The target is a putative pre-16S rRNA nuclease from Nitrosomonas europaea: MPDMTSASSGTVLAFDFGKRRIGVAIGEHELRMAHPLTTIDQSMTRPRFEKIAELIEAWQPVLLVVGLSVHADGTEHEITRLCRRFARRLEGRFRIPVALADERYTTVIARSVLEEVGVTGKKQRPMLDQIAAQHILQTYFDLSHAAS

The starting design is a 67-residue minibinder: MTKAERRKADLRKFARRQSKKQSEVIEELRDRYGSGEIDFSELRKEFAKFRRKELKEWMKFLKRVMK

Folding the sequences together gives this model.
Amino acid sequence: MPDMTSASSGTVLAFDFGKRRIGVAIGEHELRMAHPLTTIDQSMTRPRFEKIAELIEAWQPVLLVVGLSVHADGTEHEITRLCRRFARRLEGRFRIPVALADERYTTVIARSVLEEVGVTGKKQRPMLDQIAAQHILQTYFDLSHAAS
Amino acid sequence: MTKAERRKADLRKFARRQSKKQSEVIEELRDRYGSGEIDFSELRKEFAKFRRKELKEWMKFLKRVMK
């Protein structure tokens, strides 16, 4: 079982990892409501982790969540391995527990919400990253509480 | 209390308020759907309206606490 019980209370940050951009979401674990926070538009490792460090200092999370991008049938592709590496680097660098969240299950609902609220064009790209991260975190909250 | 602790306390208060609002909206929409007043498409649209309003409130909150 993932180490989710150690993070049953406190602030959680979630990341939608991409090679160029990382969407970030935030929530309180016990209140189970995720919100979009920001997009890290840095592809180089050092500036990327400097931005993450700033977020960690600002919010003092007790748990980090990384979305795991896999094919619909559960097979992995290159980005999947990069997501796992990102998660390991987060845990090693910041000494905060990291959970992996499988994204297959919830993408349809997140996309549906964006379409319903009419986010389009240039506004859509940064919001898509952040909303994807929000969805990752919301799914994590939903599944971790349903399993209890 | 540090700035980070203050932000977390503010976030908790905001999240508690919004979680209660969301529960009330979901309960209302579920009742209207179950009674036949609205269909599933209308339920989705009404919940999206709530989420849009909540996003605006979140953006105001975030601007305030990140000052």

The binder lays two helices across a site built from target strands (including Ile26, Glu28, His35, Pro36 and Leu37), helices (Leu31, Ala58, Trp59, Glu116 and Val117) and loops (Met33 and Gln60). Its first helix runs from the target's Trp59 toward Leu31 and Met33, while its second passes from Glu116 over Pro36 and back to Trp59.

All structures and binding changes here are computed predictions, not measurements. Each trial makes one mutation in the parent sequence, meaning the best design so far, and is compared with it.

## Trial 1: S19K

S19K, in the binder's first helix, is predicted to be advantageous. Ser19 only grazes the target's Leu31 and Met33, whereas the longer lysine reaches the backbone of Leu31 and forms a hydrogen bond, despite coming near the like charge of target Arg32. Elsewhere, binder Arg51 gains contact with target Val117, and binder Glu54 loses its hydrogen bond to target His35, so the source of the gain is uncertain. Lys19 joins the parent sequence.

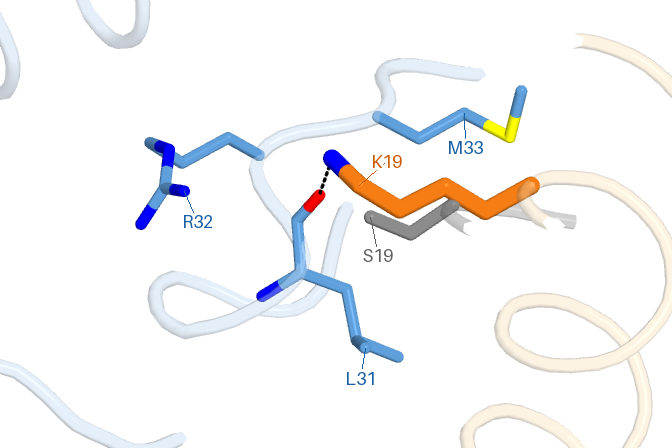
S19K beside target Leu31, Arg32 and Met33, with the old side chain in gray, the new one in orange and the target's residues in blue. Only one of the repeated predictions is pictured each time, with dashes for its possible hydrogen bonds; the description keeps to bonds found in a majority of the models.

## Trial 2: R16N

With R16N, predicted binding is unchanged. Arginine and asparagine both rest against the target's Leu31 from the first helix, which suggests that this contact needs neither a long side chain nor a positive charge. The parent sequence keeps Arg16.

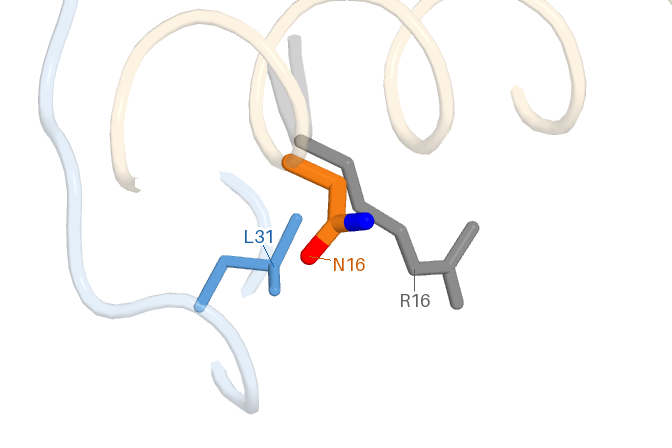
R16N and target Leu31.

## Trial 3: M66L

M66L, near the end of the second helix, is expected to reduce affinity. Met66 lies against the target's Trp59, but leucine hardly reaches it, and binder Gln22 also loses contact with target Met33. Both side chains are hydrophobic, so the likely difference is shape: flexible, unbranched methionine can extend to a ring that leucine nearly misses. Met66 stays.

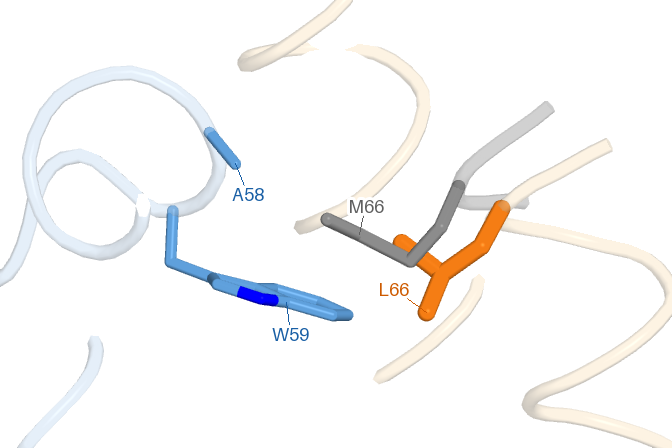
M66L with target Ala58 and Trp59.

## Trial 4: K8R

Predicted affinity rises with K8R, in the first helix. Lys8 packs against the target's Trp59 and hydrogen-bonds to the backbone of Gln60. Arginine keeps the Trp59 contact, bonds to that residue's backbone instead and also reaches target Thr11, although binder Leu55 loses contact with target Pro36. The charge is the same, so the benefit probably comes from arginine's broad, flat guanidinium group, which can both pack and donate hydrogen bonds. Arg8 is carried forward.

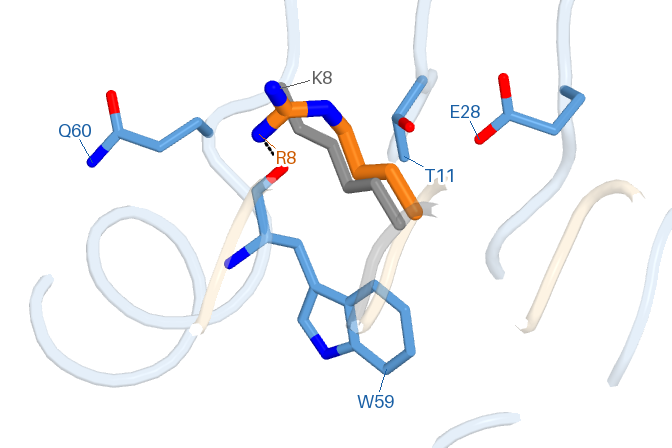
K8R among target Thr11, Glu28, Trp59 and Gln60.

## Trial 5: A15T

A15T brings a predicted gain. From the first helix, Ala15 touches only the target's Leu31, while threonine also meets Met33 and hydrogen-bonds to His35. Having both a methyl and a hydroxyl, threonine seems well suited to a spot where hydrophobic side chains border a polar ring. The gain comes even though binder Arg44 loses its salt bridge to target Glu116. Thr15 enters the parent sequence.

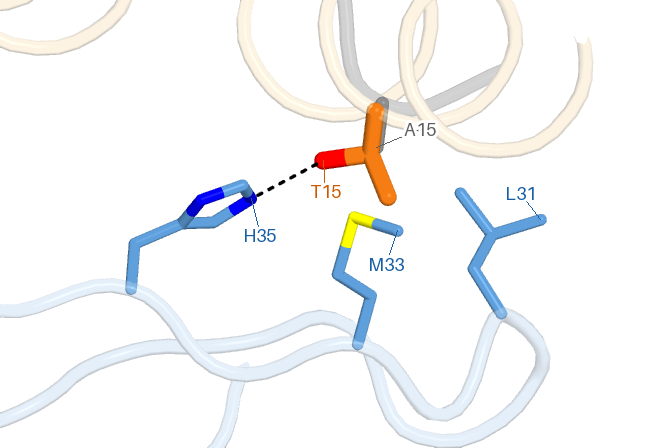
A15T with target Leu31, Met33 and His35.

## Trial 6: W58F

W58F, in the second helix, is predicted to be tolerated. Trp58 covers the target's Ile26, His35 and Pro36 and hydrogen-bonds to the Pro36 backbone. Phenylalanine, smaller and without a ring NH, keeps only His35. Meanwhile, binder Arg44 regains its salt bridge and binder Leu62 meets target Trp59. These may compensate, or the tryptophan may contribute less than its contacts suggest. Trp58 is retained.

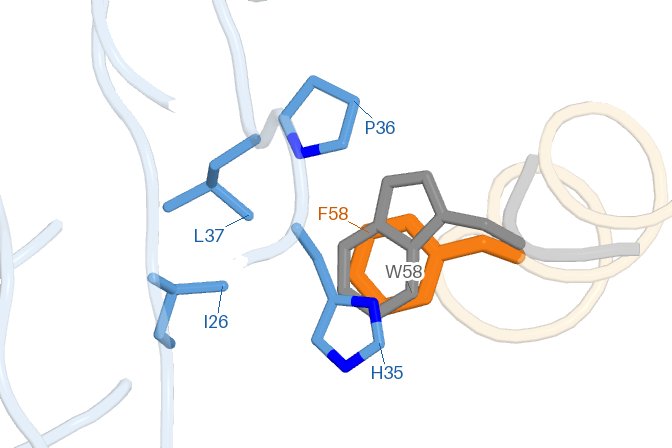
W58F beside target Ile26, His35, Pro36 and Leu37.

## Trial 7: M59E

M59E leaves predicted binding unchanged. Neither methionine nor glutamate makes a lasting contact with the target from this second-helix position, which probably explains why a new charge matters so little. The salt bridge from binder Arg44 to target Glu116 reappears without evident benefit. The mutation is not kept.

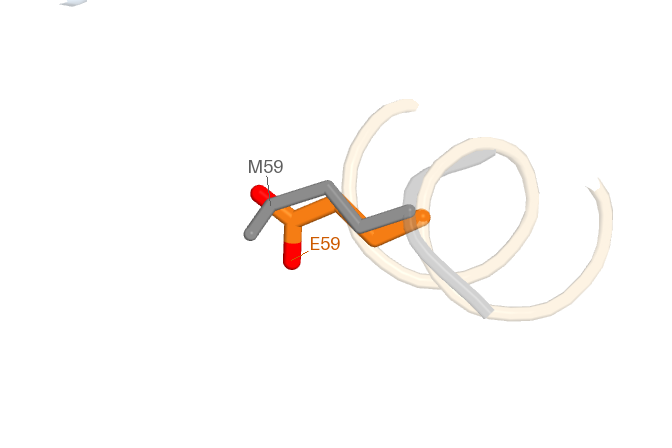
M59E, with no target residue near enough to be drawn.

## Trial 8: R51V

For R51V, in the second helix, the prediction is neutral. Arg51 forms a salt bridge with the target's Glu116, whereas valine sits against Val113 and Val117. Binder Arg44 now pairs with Glu116, touches Val113 and hydrogen-bonds to the backbone of target Ser112. This target helix offers both charged and hydrophobic partners, and the two arrangements appear to serve about equally. Arg51 remains.

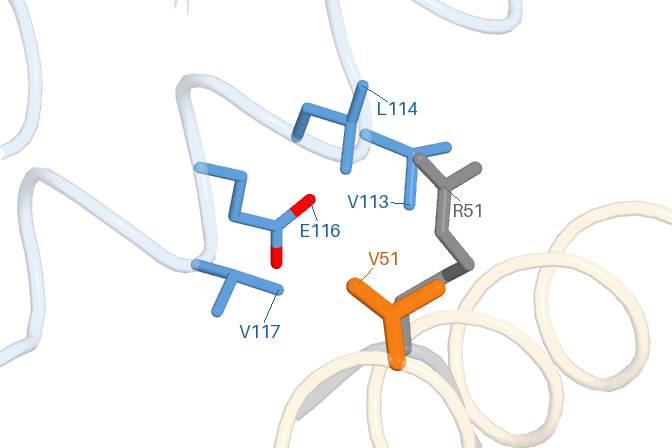
R51V with target Val113, Leu114, Glu116 and Val117.

## Trial 9: L11V

L11V is predicted to be damaging. Leu11, in the first helix, spans the target's Ile26, Glu28 and Trp59, but valine, one carbon shorter, reaches only Trp59. Nearby, binder Ala4 loses target Gln60, and binder Arg7 loses both its packing and its hydrogen bond with target Ala58. Leucine's reach apparently helps seat this whole end of the helix, and new contacts with target Met33 and Pro36 do not make up for it. Leu11 stays.

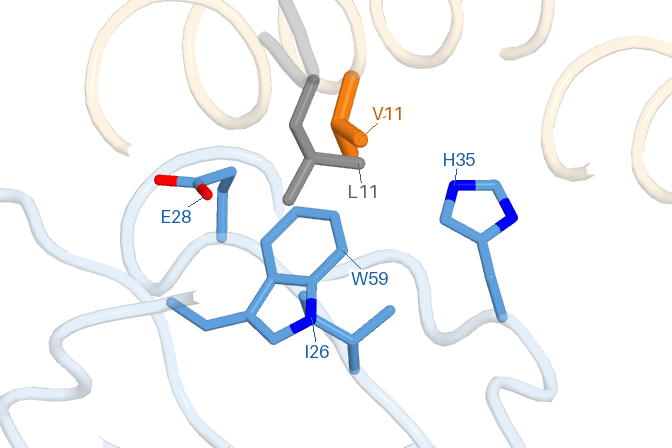
L11V among target Ile26, Glu28, His35 and Trp59.

## Trial 10: L62F

Predicted affinity falls with L62F, in the second helix. Leucine and phenylalanine both pack against the target's Leu37, so the contacts do not explain the result. The larger, rigid ring may simply fit less comfortably. The parent sequence keeps Leu62.

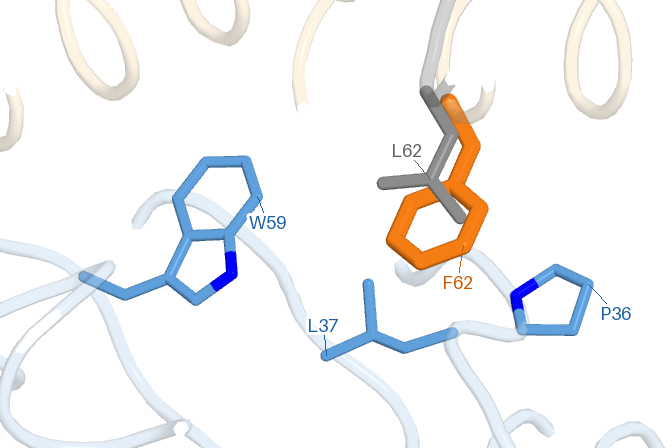
L62F with target Pro36, Leu37 and Trp59.

## Trial 11: E28D

E28D, in the binder's first helix, is predicted to be tolerated. The binder's Glu28, unlike the target residue of the same name, has no persistent contact across the interface, and neither does aspartate. Shortening the side chain while keeping its charge presumably changes little that the target can sense. The mutation is set aside.

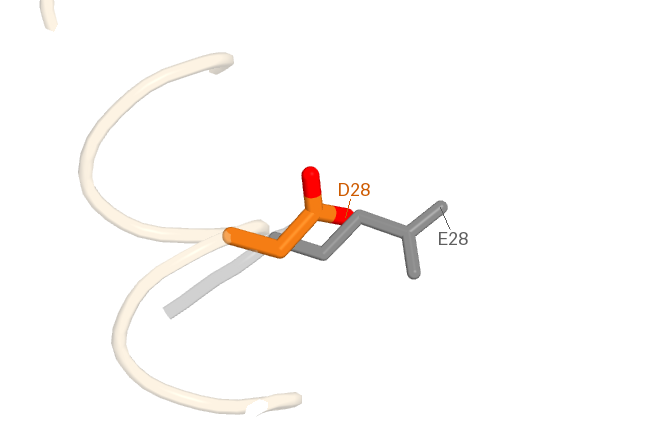
Binder mutation E28D, with no target residue close enough to show.

## Trial 12: K19A

Predicted binding is unchanged by K19A. In the current parent sequence, Lys19 packs against the target's Leu31 and Met33 and hydrogen-bonds to the Leu31 backbone. Alanine merely brushes Met33, while binder Gln18 moves into contact with it. The lysine's hydrogen bond therefore looks dispensable, at least with Arg8 and Thr15 present. The earlier gain may have owed something to removing serine, since lysine and alanine both favor a helix more. Lys19 is retained.

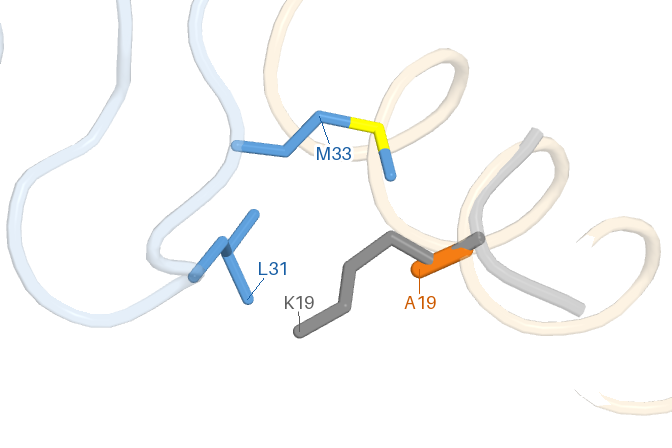
K19A beside target Leu31 and Met33.

## Trial 13: W58T

W58T is also expected to leave affinity about the same. Threonine touches the target's His35 and Pro36 but gives up tryptophan's Ile26 contact and backbone hydrogen bond. Binder Leu62 gains contact with target Trp59, and binder Met66 with target Ala58. Taken with W58F, this suggests that position 58 needs no large aromatic ring, perhaps because its neighbors settle closer without one. Trp58 stays.

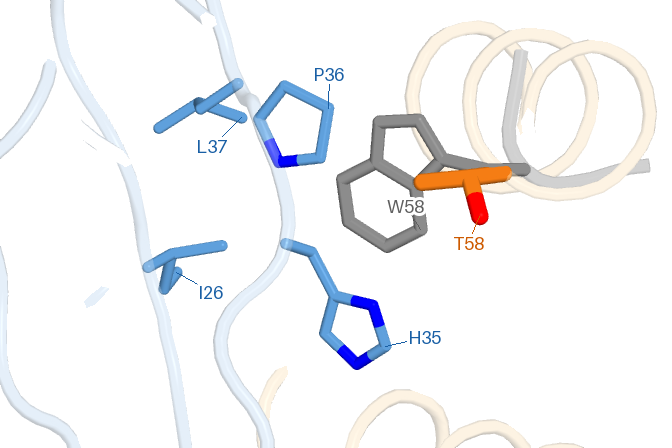
W58T with target Ile26, His35, Pro36 and Leu37.

## Trial 14: Q18M

Q18M, in the first helix, yields neither a predicted gain nor a loss. Gln18 scarcely meets the target's Met33, and methionine packs against it more fully. The hydrophobic pairing is reasonable, but evidently adds too little to matter. The parent sequence keeps Gln18.

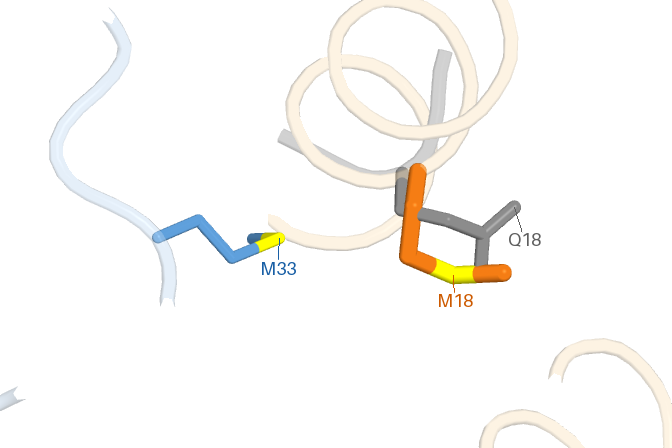
Q18M and target Met33.

## Trial 15: R51F

R51F is predicted to be tolerated. Phenylalanine trades arginine's salt bridge with target Glu116 for packing against Val113 and Leu114. As with valine here, binder Arg44 takes over Glu116, which may cushion the exchange. Binder Phe40 also reaches target Ile109, and binder Gln22 reaches target Met33, yet these extra contacts bring no predicted advantage. Arg51 remains.

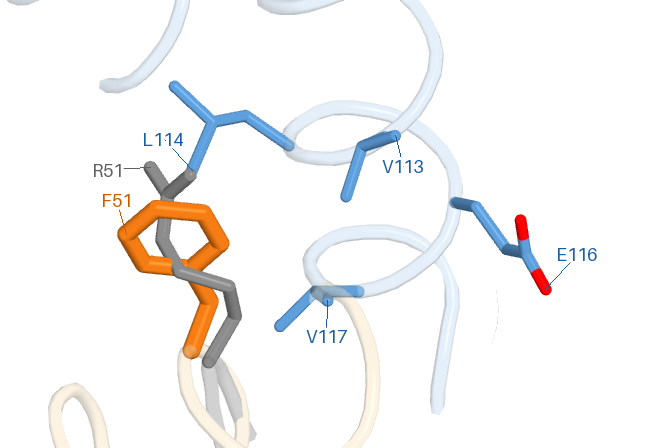
R51F beside target Val113, Leu114, Glu116 and Val117.

## Trial 16: R7V

R7V, in the first helix, gives a predicted loss. Arg7 lies along the target's Ala58 and Trp59 and hydrogen-bonds to the Ala58 backbone. Valine retains only the Trp59 contact. A short hydrocarbon side chain cannot supply the hydrogen bond or the same reach, which likely accounts for the loss. Arg7 stays.

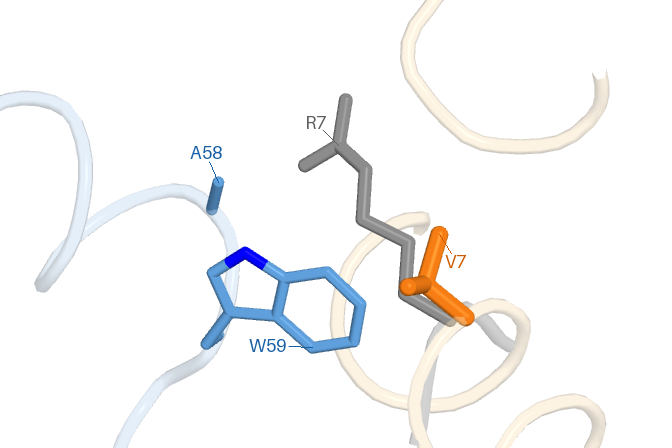
R7V with target Ala58 and Trp59.

## The resulting design

The best design combines S19K, K8R and A15T. Its modelled interface is confident, and its predicted binding is greatly improved over the start.

Its sequence is: MTKAERRRADLRKFTRRQKKKQSEVIEELRDRYGSGEIDFSELRKEFAKFRRKELKEWMKFLKRVMK

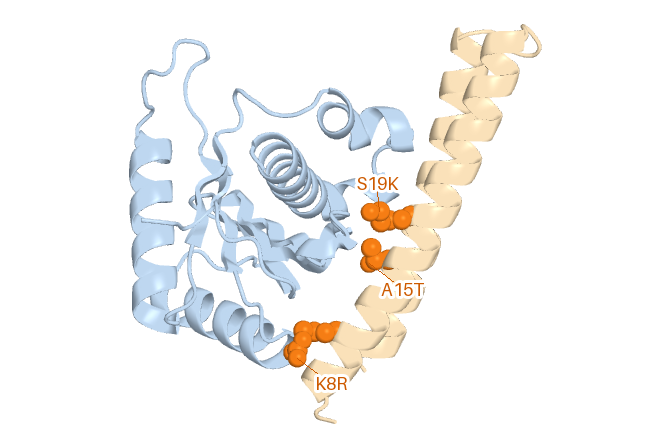
The whole final complex, with the target in pale blue, the binder in pale orange and the side chains that differ from the start as orange spheres.

## What this target wants

The predictions favor a binder that surrounds the target's Trp59 with side chains of sufficient reach. Arginines at binder positions 7 and 8 pack there and hydrogen-bond to the target backbone, Leu11 links that ring to the neighboring strand, and Met66 approaches from the second helix. Toward the target's Leu31, Met33 and His35, the favored residue at binder position 15 is threonine, which combines packing with a hydrogen bond. At binder position 19, lysine is preferred to serine, though alanine does about as well in the improved design.

Binder positions 16, 18, 51 and 58 accept quite different side chains with little predicted effect, as do the noncontacting positions 28 and 59 for the mutations tried. Extra contacts alone are thus no assurance of a predicted gain. The changes to avoid are valine at 7 or 11 and leucine at 66, which all lose reach around the target's Trp59, and the bulkier phenylalanine at 62, where the predictions favor leucine against the target's Leu37.